How does a small protein grip a surface made mostly of charged and polar side chains, which are already well served by water? That is the problem posed by this largely helical site on Altered inheritance of mitochondria protein 41, a mitochondrial protein from Saccharomyces. Acids, bases and amides surround a few hydrophobic residues, and a partner has to repay the cost of displacing their water.

The target sequence: MFRQSIRPLVSNRLTFIRYNSSPAYTAAVSLLKGDLKKAMIAKDEMKKTAIRNMLSAIKNKEIALKGKSADEYSLYDMYSKLISQRKDSINEFLANKRDDLVAKEQGEMDIIKKYMDQLPVSSELDIDQNVKKLLDALKTKAGEKKVQIKEIMGEIDWKSLPTEWKTSPTAIKNSIVKQFKEIFK

The starting minibinder, 67 residues long: ESLKERFIREYRRRNPYVSDGFLRFIEGEAERTFEELKREYGGSERLLRRAFFRYLSMRNYDYLQLQ

Predicted starting complex, target first:
Amino acid sequence: MFRQSIRPLVSNRLTFIRYNSSPAYTAAVSLLKGDLKKAMIAKDEMKKTAIRNMLSAIKNKEIALKGKSADEYSLYDMYSKLISQRKDSINEFLANKRDDLVAKEQGEMDIIKKYMDQLPVSSELDIDQNVKKLLDALKTKAGEKKVQIKEIMGEIDWKSLPTEWKTSPTAIKNSIVKQFKEIFK
Amino acid sequence: ESLKERFIREYRRRNPYVSDGFLRFIEGEAERTFEELKREYGGSERLLRRAFFRYLSMRNYDYLQLQ
């Protein structure tokens, strides 16, 4: 494993690692930074908070990646996670009858969704439609056989399908998990 | 160990690049912010942790911009 007969590519070319971000990733981050300035000037506290949360998540991810490539699909996954966290918070605030906090979380979530929709990637609807077609075809192929979700995951060409569908592996997996029980009931 | 100190330890475990310099930078503010969040979210430790982690992440971003 540690037999290094050749020079590691990454060690002498740290600047190469930092060039890994896609143009779409760079544009999306630049948009957030520009819009943060506008929100500060406008004193739009909700937009400021949403954008600062997004930028902090992006920065933390960049540090964790240690110069590995970053692209618009990683932003989609990150924004989706931030949205999911807010959905969870809304559900708990509703249970505690805190409508004021529900409204705050909803407003921030709506802002994050607008930035996610601007990414040059497939929408959740497009991904769900593609996954539904795939699952329907797999159900027809299986006939009366019972199918477990891990068999579905094993049928997918994870090397090519995310690129073909202009999405992330995580987005495909989430869509499969969301639809599996209804389709294979 | 206080609840705030436990959350900071948990945050550092998930975000190991968070420096002692950052924690010193926010020390007084973090105490006041935690108490404010406790008044808002004290009925749910999960929501309090999430709100405090958001605060830490946003302030760490600010700190890194100053470096």
């Amino acid at each position: 494993m540690f037999r290094q007969s050749i020079r590691p590519l990454v060690s002498n070319r740290l600047t190469f690692i930092r060039y890994n971000s896609s143009p779409a990733y760079t544009a999306a981050v630049s948009l957030l930074k520009g819009d943060l300035k506008k929100a500060m000037i406008a004193k739009d506290e909700m937009k400021k908070t949403a954008i600062r949360n997004m930028l902090s998540a992006i920065k933390n991810k960049e540090i964790a990646l240690k110069g590995k490539s970053a692209d618009e699909y990683s932003l989609y996954d990150m924004y989706s996670k931030l949205i999911s966290q807010r959905k969870d918070s809304i559900n708990e605030f509703l249970a505690n009858k805190r409508d004021d906090l529900v409204a705050k979380e909803q407003g921030e979530m709506d802002i994050i969704k607008k930035y996610m929709d601007q990414l040059p990637v497939s929408s959740e609807l497009d991904i769900d439609q593609n996954v539904k077609k795939l699952l329907d075809a797999l159900k027809t192929k299986a006939g009366e056989k019972k199918v477990q979700i891990k068999e579905i995951m094993g049928e997918i060409d994870w090397k090519s399908l995310p690129t073909e569908w202009k999405t992330s592996p995580t987005a495909i997996k989430n869509s499969i998990v969301k639809q599996f029980k209804e389709i294979f009931k | 160990e206080s609840l705030k100190e436990r959350f900071i330890r948990e945050y550092r475990r998930r975000n190991p690049y968070v420096s002692d310099g950052f924690l010193r930078f926010i020390e007084g503010e973090a105490e006041r912010t935690f108490e404010e969040l406790k008044r808002e979210y004290g009925g749910s430790e999960r929501l309090l942790r999430r709100a405090f982690f958001r605060y830490l992440s946003m302030r760490n971003y600010d700190y890194l911009q100053l470096q």

Every structure and every change in binding described here is computed, not measured. Each design mutates the current lead, which at first is the starting binder.

## Design 1: position 17

Would the binder bind better or worse with histidine in place of Tyr17? Better, by prediction. Both rings, carried on a binder loop, hydrogen-bond to the target's Asn60 and rest against its Asn60 and Ile63, so the contacts do not explain the gain. His17 is carried forward in the current lead.

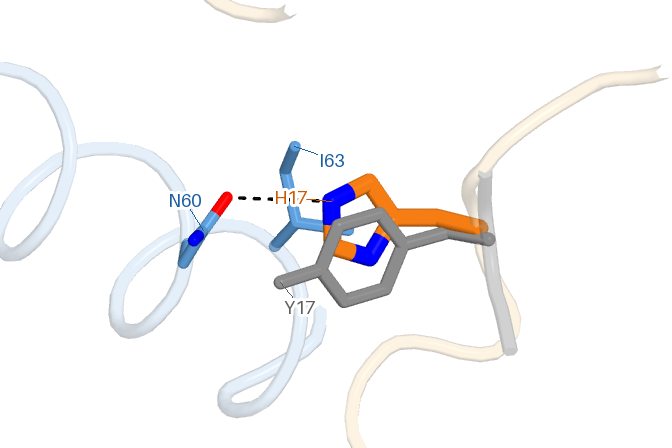
Histidine (orange) in place of the binder's Tyr17 (gray), with target residues Asn60 and Ile63 in blue. Only one of the repeated predictions is pictured each time, with dashes for its possible hydrogen bonds; some don't hold up in repeat predictions, and the text doesn't count them.

## Design 2: positions 58 and 62

Is it true that, with tyrosine in place of Met58 and glutamate in place of Asp62, the binder holds about as well as the current lead? No, it is predicted to bind far worse. In the lead's third helix, Met58 lies against the target's Arg52 and Asn53, with a backbone hydrogen bond to Arg52, while Asp62 forms a salt bridge to the same arginine. The variant cannot be placed reliably on the target. A bulky ring or a longer acid may spoil the fit, but their effects cannot be separated.

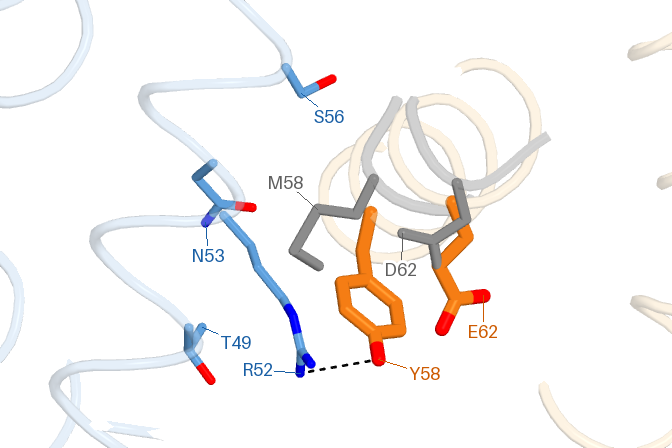
Tyrosine in place of Met58 and glutamate in place of Asp62, near target Arg52 and Asn53.

## Design 3: positions 54 and 62

What is the likely effect of methionine in place of Arg54 and arginine in place of Asp62? A large loss in predicted binding. The mutations remove the binder's side of two salt bridges, from Arg54 to the target's Glu105 and from Asp62 to the target's Arg52, and no dependable complex emerges. Setting arginine opposite arginine could add repulsion, though either mutation may be responsible.

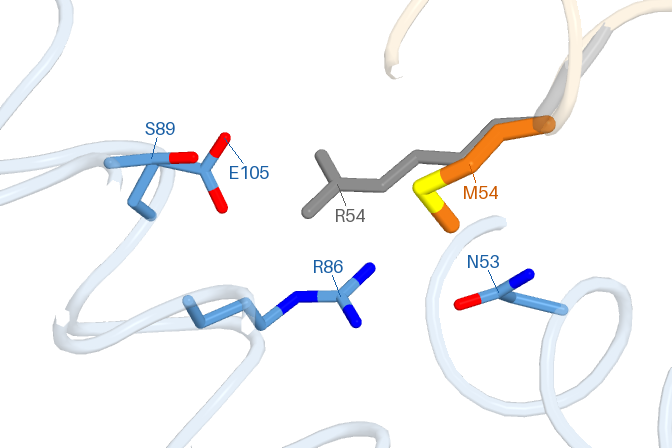
Methionine in place of Arg54, overlaid on the earlier pose beside target Arg86 and Glu105.

## Design 4: position 58

Is isoleucine in place of Met58 enhancing, neutral or detrimental for affinity? Detrimental, in the model. Isoleucine still touches the target's Arg52 and Asn53, but the backbone hydrogen bond to Arg52 is gone. Methionine's slender, flexible chain may settle here more easily than a branched one.

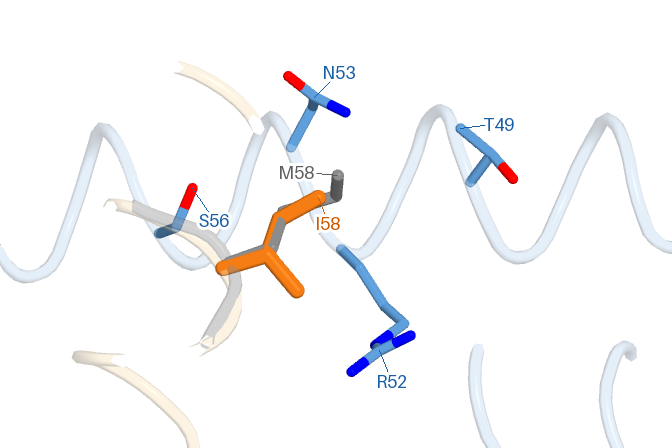
Isoleucine in place of Met58, with target Thr49, Arg52, Asn53 and Ser56.

## Design 5: position 57

With asparagine in place of Ser57, does the binder become less sticky toward the target? Yes, it is expected to. Serine, on the third helix, only grazes the target's Ser56 and Asn60. Asparagine reaches Asn60 with a hydrogen bond, but the binder's His17 loses its own bond to that residue, suggesting competition for one partner. The binder's Arg59 also stops crowding the target's like-charged Arg52, apparently without making up the difference.

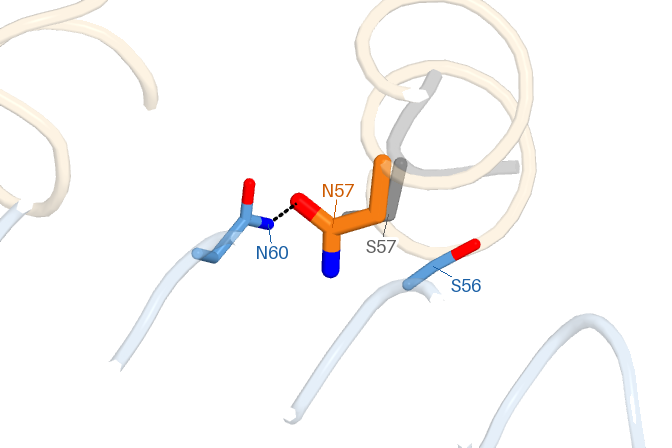
Asparagine in place of Ser57, beside target Ser56 and Asn60.

## Design 6: position 50

Does a binder with glutamate in place of Arg50 bind less or more avidly than the current lead? Less avidly, as computed. Glutamate on the third helix keeps the contact with the target's Gln85 and the hydrogen bond to its Ser89, but loses arginine's bond to the Gln85 backbone. It also brings negative charge toward the target's Asp88, a plausible source of repulsion.

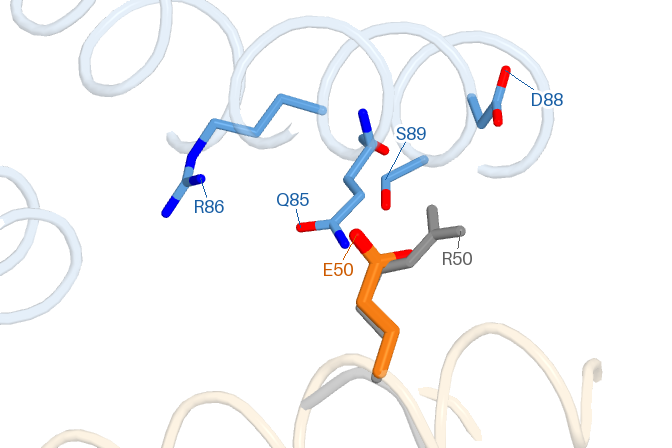
Glutamate in place of Arg50, with target Gln85, Arg86, Asp88 and Ser89.

## Design 7: position 61

Would binding be better or worse with isoleucine in place of Tyr61? Far worse, the prediction says. The tyrosine extends from the third helix across the target's Leu55, Ser56 and Lys59, and with isoleucine the binder finds no convincing position. A short, branched side chain probably cannot cover the surface that the flat ring does.

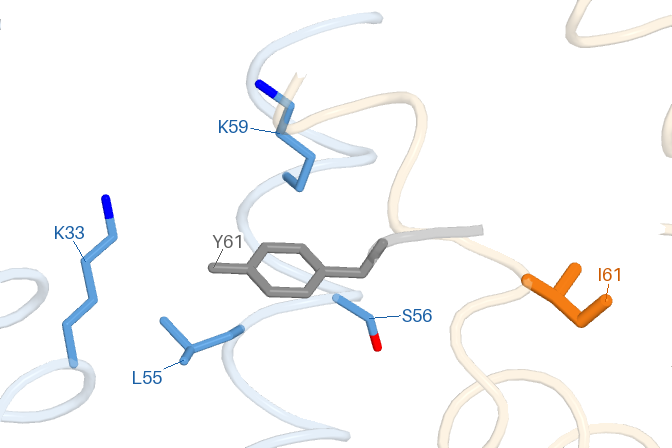
Isoleucine in place of Tyr61, overlaid on the earlier pose beside target Leu55, Ser56 and Lys59.

## Design 8: positions 50 and 61

True or false: leucine in place of Arg50 and methionine in place of Tyr61 leave binding about the same? False; modelled binding is much weaker. Leucine cannot supply arginine's hydrogen bonds to the target's Gln85 and Ser89, and methionine lacks the ring that covers its Leu55, Ser56 and Lys59. The variant's placement is too uncertain to interpret. The result fits a need for the ring without isolating it.

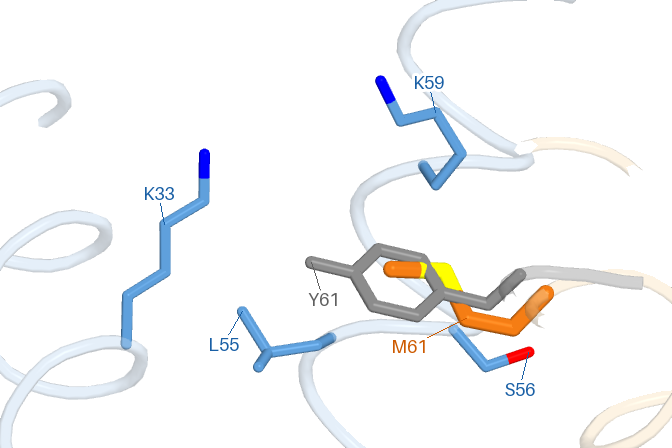
Methionine in place of Tyr61, with target Lys33, Leu55, Ser56 and Lys59.

## Design 9: positions 15 and 54

What is likely to follow from threonine in place of Asn15 and tyrosine in place of Arg54? A steep drop in predicted binding. In the lead, the loop residue Asn15 hydrogen-bonds to the target's Asn60, and Arg54 pairs with the target's Glu105 despite lying near its Arg86. Tyrosine would remove that like-charge pairing but also the salt bridge. With no trustworthy structure, neither mutation can be singled out.

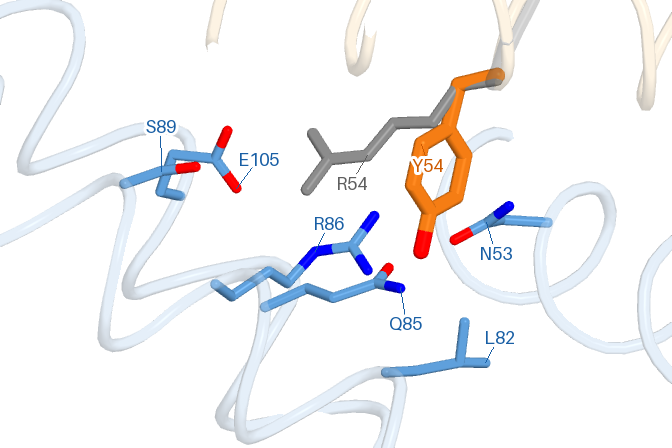
Tyrosine in place of Arg54, overlaid on the earlier pose near target Asn53, Arg86 and Glu105.

## Design 10: positions 54 and 58

Do proline in place of Arg54 and glutamine in place of Met58 count as enhancing, neutral or detrimental? Strongly detrimental to computed affinity. Proline gives up the salt bridge to the target's Glu105 and may distort the binder's third helix. Glutamine puts a polar amide where methionine leans on the target's Arg52 and Asn53. Either could explain why no clear binding arrangement appears.

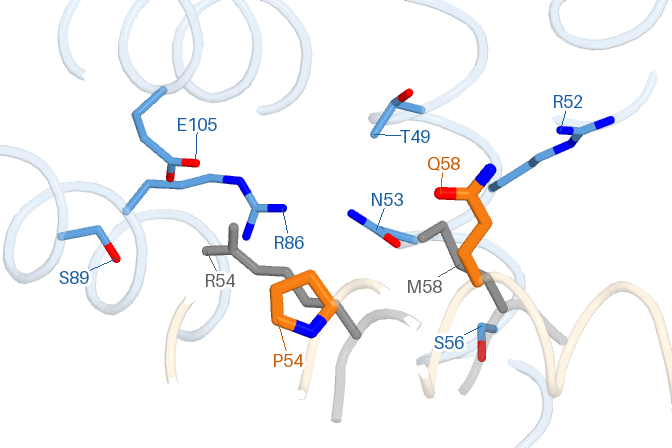
Proline in place of Arg54 and glutamine in place of Met58, with target Arg52, Asn53 and Glu105.

## Design 11: positions 40 and 57

Do aspartate in place of Glu40 and asparagine in place of Ser57 make the binder less sticky? No, it is predicted to be stickier. The shorter acid, on the second helix, keeps the salt bridge to the target's Arg98, nestles against its Leu101 and no longer sits close to its Asp100. Asn57 again bonds to the target's Asn60. Elsewhere, binder Tyr41 gains a hydrogen bond to target Glu105 and binder Arg54 meets target Asn53, while binder Ser44 and Arg50 lose their bonds to target Glu92 and Ser89.

Only Asp40 distinguishes this design from design 5, so it earns the credit, perhaps by easing repulsion while preserving the salt bridge. Both mutations join the current lead.

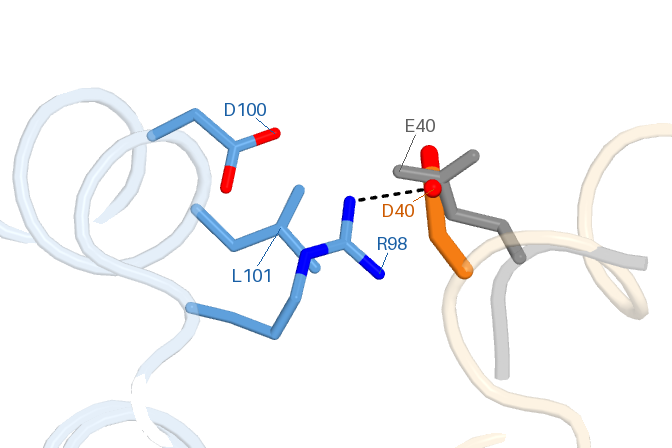
Aspartate in place of Glu40, with target Arg98, Asp100 and Leu101.

## Design 12: positions 40 and 47

With lysine in place of Asp40 and alanine in place of Leu47, is binding less or more avid? Much less avid, in the model. Lysine trades the salt bridge with the target's Arg98 and the contact with its Leu101 for a backbone hydrogen bond to Arg98. On the third helix, leucine lies against the target's Ser89 and Glu92, whereas alanine touches only its Phe93. Several neighboring contacts rearrange too. Both reversed charge and lost bulk could contribute.

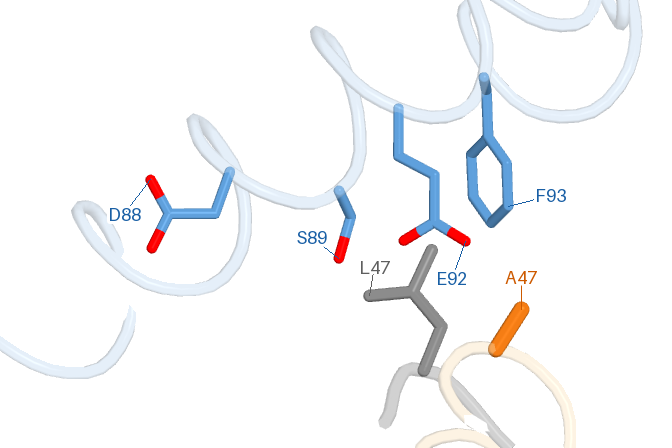
Alanine in place of Leu47, with target Asp88, Ser89, Glu92 and Phe93.

## Design 13: position 41

Would the binder do better or worse with valine in place of Tyr41? Far worse, by prediction. Valine, on the second helix, still meets the target's Phe93 but cannot hydrogen-bond to its Glu105. The binder's Asp40 also lets go of target Arg98 and Leu101, and its Arg50 loses a salt bridge to target Asp88, although a few hydrogen bonds form nearby. Tyrosine's reach and hydroxyl seem to help organize this region.

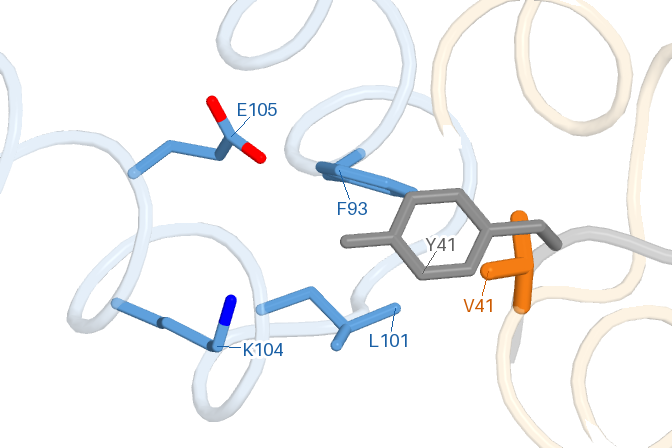
Valine in place of Tyr41, with target Phe93, Leu101, Lys104 and Glu105.

## Design 14: positions 58 and 64

Is it true that a variant with leucine in place of Met58 and phenylalanine in place of Leu64 matches the current lead? No, it is expected to bind far worse. Leucine retains the contacts with the target's Arg52 and Asn53. Farther along the third helix, phenylalanine touches the target's Ile63 instead of its Lys59, and the distant bond from binder Tyr41 to target Glu105 disappears. These modest shifts do not readily explain so large a loss.

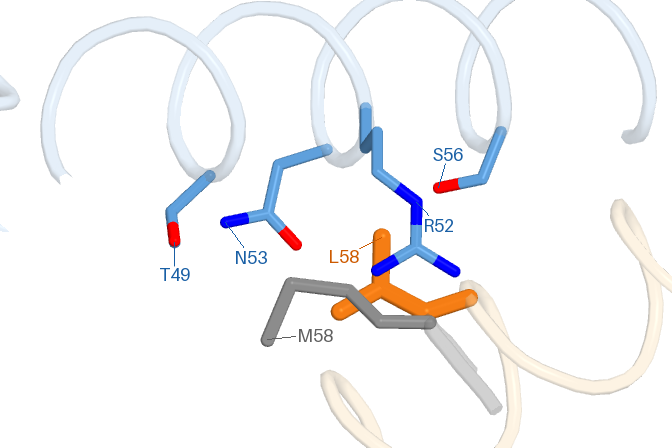
Leucine in place of Met58, with target Thr49, Arg52, Asn53 and Ser56.

## Design 15: positions 15 and 43

What is the likely effect of tyrosine in place of both Asn15 and Gly43? A gain in predicted binding. In the lead, these loop residues only skim the target. Tyr15 now rests on the target's Asn60, as does the binder's His17. Tyr43 spreads over the target's Phe93, Asn96 and Arg98 and hydrogen-bonds to the arginine, while binder Ser44 regains its bond to target Glu92.

The added coverage may outweigh a new approach between binder Arg14 and target Lys81, both positive, but neither tyrosine can claim the gain alone. Both enter the current lead.

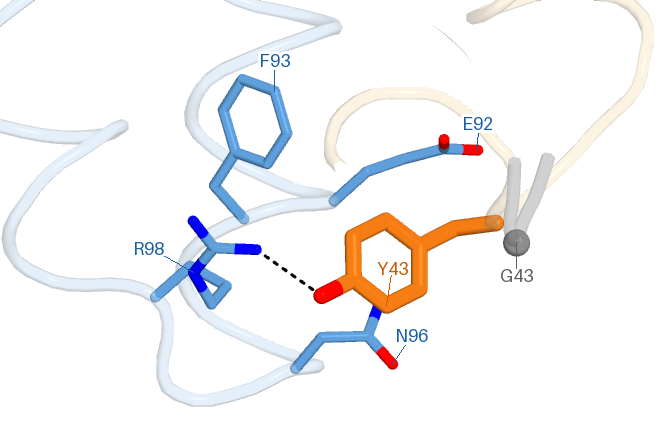
Tyrosine in place of Gly43, with target Glu92, Phe93, Asn96 and Arg98.

## Design 16: position 58

Is asparagine in place of Met58 enhancing, neutral or detrimental? Detrimental to modelled affinity. The shorter, polar side chain reaches the target's Arg52 but no longer its Asn53. Binder Arg54 gains a hydrogen bond to target Gln85, while binder Tyr43 loses hold of target Phe93 and Arg98. Methionine's length and flexibility may help seat the whole binder.

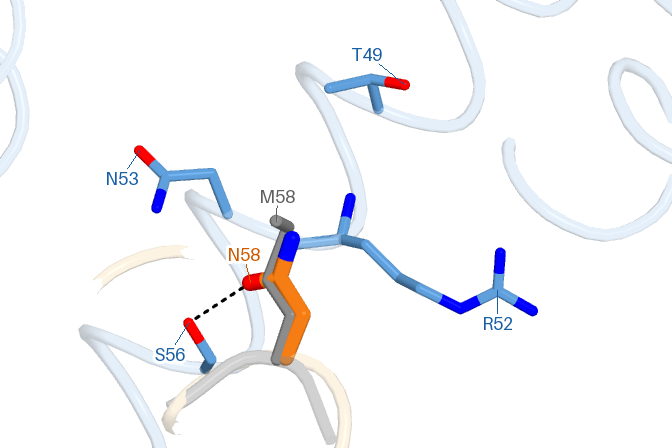
Asparagine in place of Met58, with target Thr49, Arg52, Asn53 and Ser56.

## Design 17: position 50

Does tyrosine in place of Arg50 make the binder less sticky? No, it is computed to be about equally sticky. Tyrosine stays against the target's Gln85 but gives up the salt bridge to its Asp88 and the hydrogen bonds to its Gln85 and Ser89. Those links appear replaceable, which suggests that glutamate's trouble in design 6 is its negative charge. The current lead keeps Arg50.

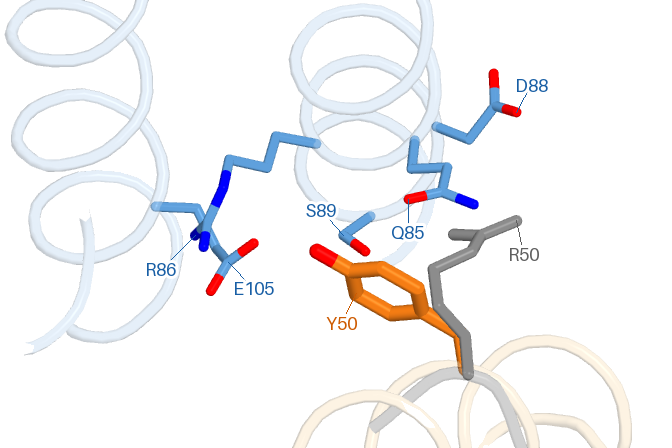
Tyrosine in place of Arg50, with target Gln85, Asp88 and Ser89.

## Design 18: positions 43 and 57

With glycine in place of Tyr43 and serine in place of Asn57, does the binder bind less or more avidly? About equally, by prediction. Serine keeps the hydrogen bond to the target's Asn60, but glycine abandons the contacts with its Phe93, Asn96 and Arg98, and binder Ser44 loses its bond to target Glu92. The contacts do not explain why this costs so little. Tyr15 may matter more than Tyr43, or the two reversions may offset each other. The current lead stands.

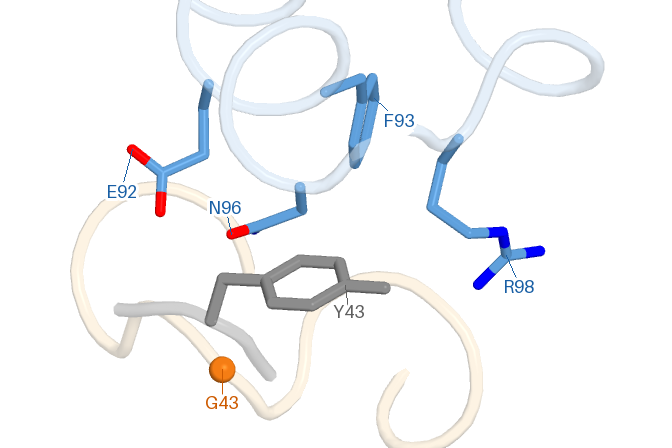
Glycine in place of Tyr43, with target Glu92, Phe93, Asn96 and Arg98.

## What does this target want from a binder?

The best overall is design 15, predicted to bind far better than the start, with a confidently modelled interface. It carries tyrosine in place of Asn15 and Gly43, histidine in place of Tyr17, aspartate in place of Glu40 and asparagine in place of Ser57.

Its sequence: ESLKERFIREYRRRYPHVSDGFLRFIEGEAERTFEELKRDYGYSERLLRRAFFRYLNMRNYDYLQLQ

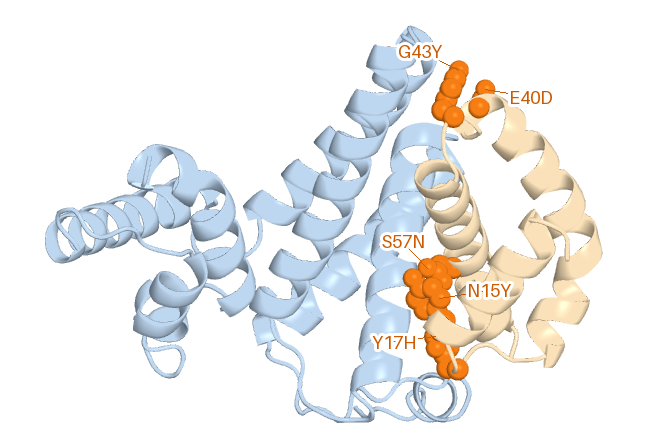
The whole final complex, with the target pale blue, the binder pale orange and the side chains that differ from the start as orange spheres.

The predictions favor two tyrosine anchors on the binder: Tyr61 across the target's Leu55, Ser56 and Lys59, and Tyr41 reaching its Phe93 and Glu105. They also favor flexible Met58 against the target's Arg52 and Asn53, a short acid at binder position 40 facing its Arg98, and histidine at binder position 17 beside its Asn60 and Ile63.

The binder's salt-bridging Arg54 and Asp62, its hydrophobic Leu47 and Leu64, and its Tyr15 look worth keeping, though the evidence comes only from paired mutations. There is more freedom at binder position 50, which accepts arginine or tyrosine, and at 43 and 57, which can revert together at little predicted cost.

The predictions disfavor small, branched side chains at binder positions 41 and 61, branched or short polar ones at 58, and an acid at 50. Charge reversals at 40 or 62 and proline in the third helix also warrant caution, since each appears only in a double mutant predicted to bind far worse.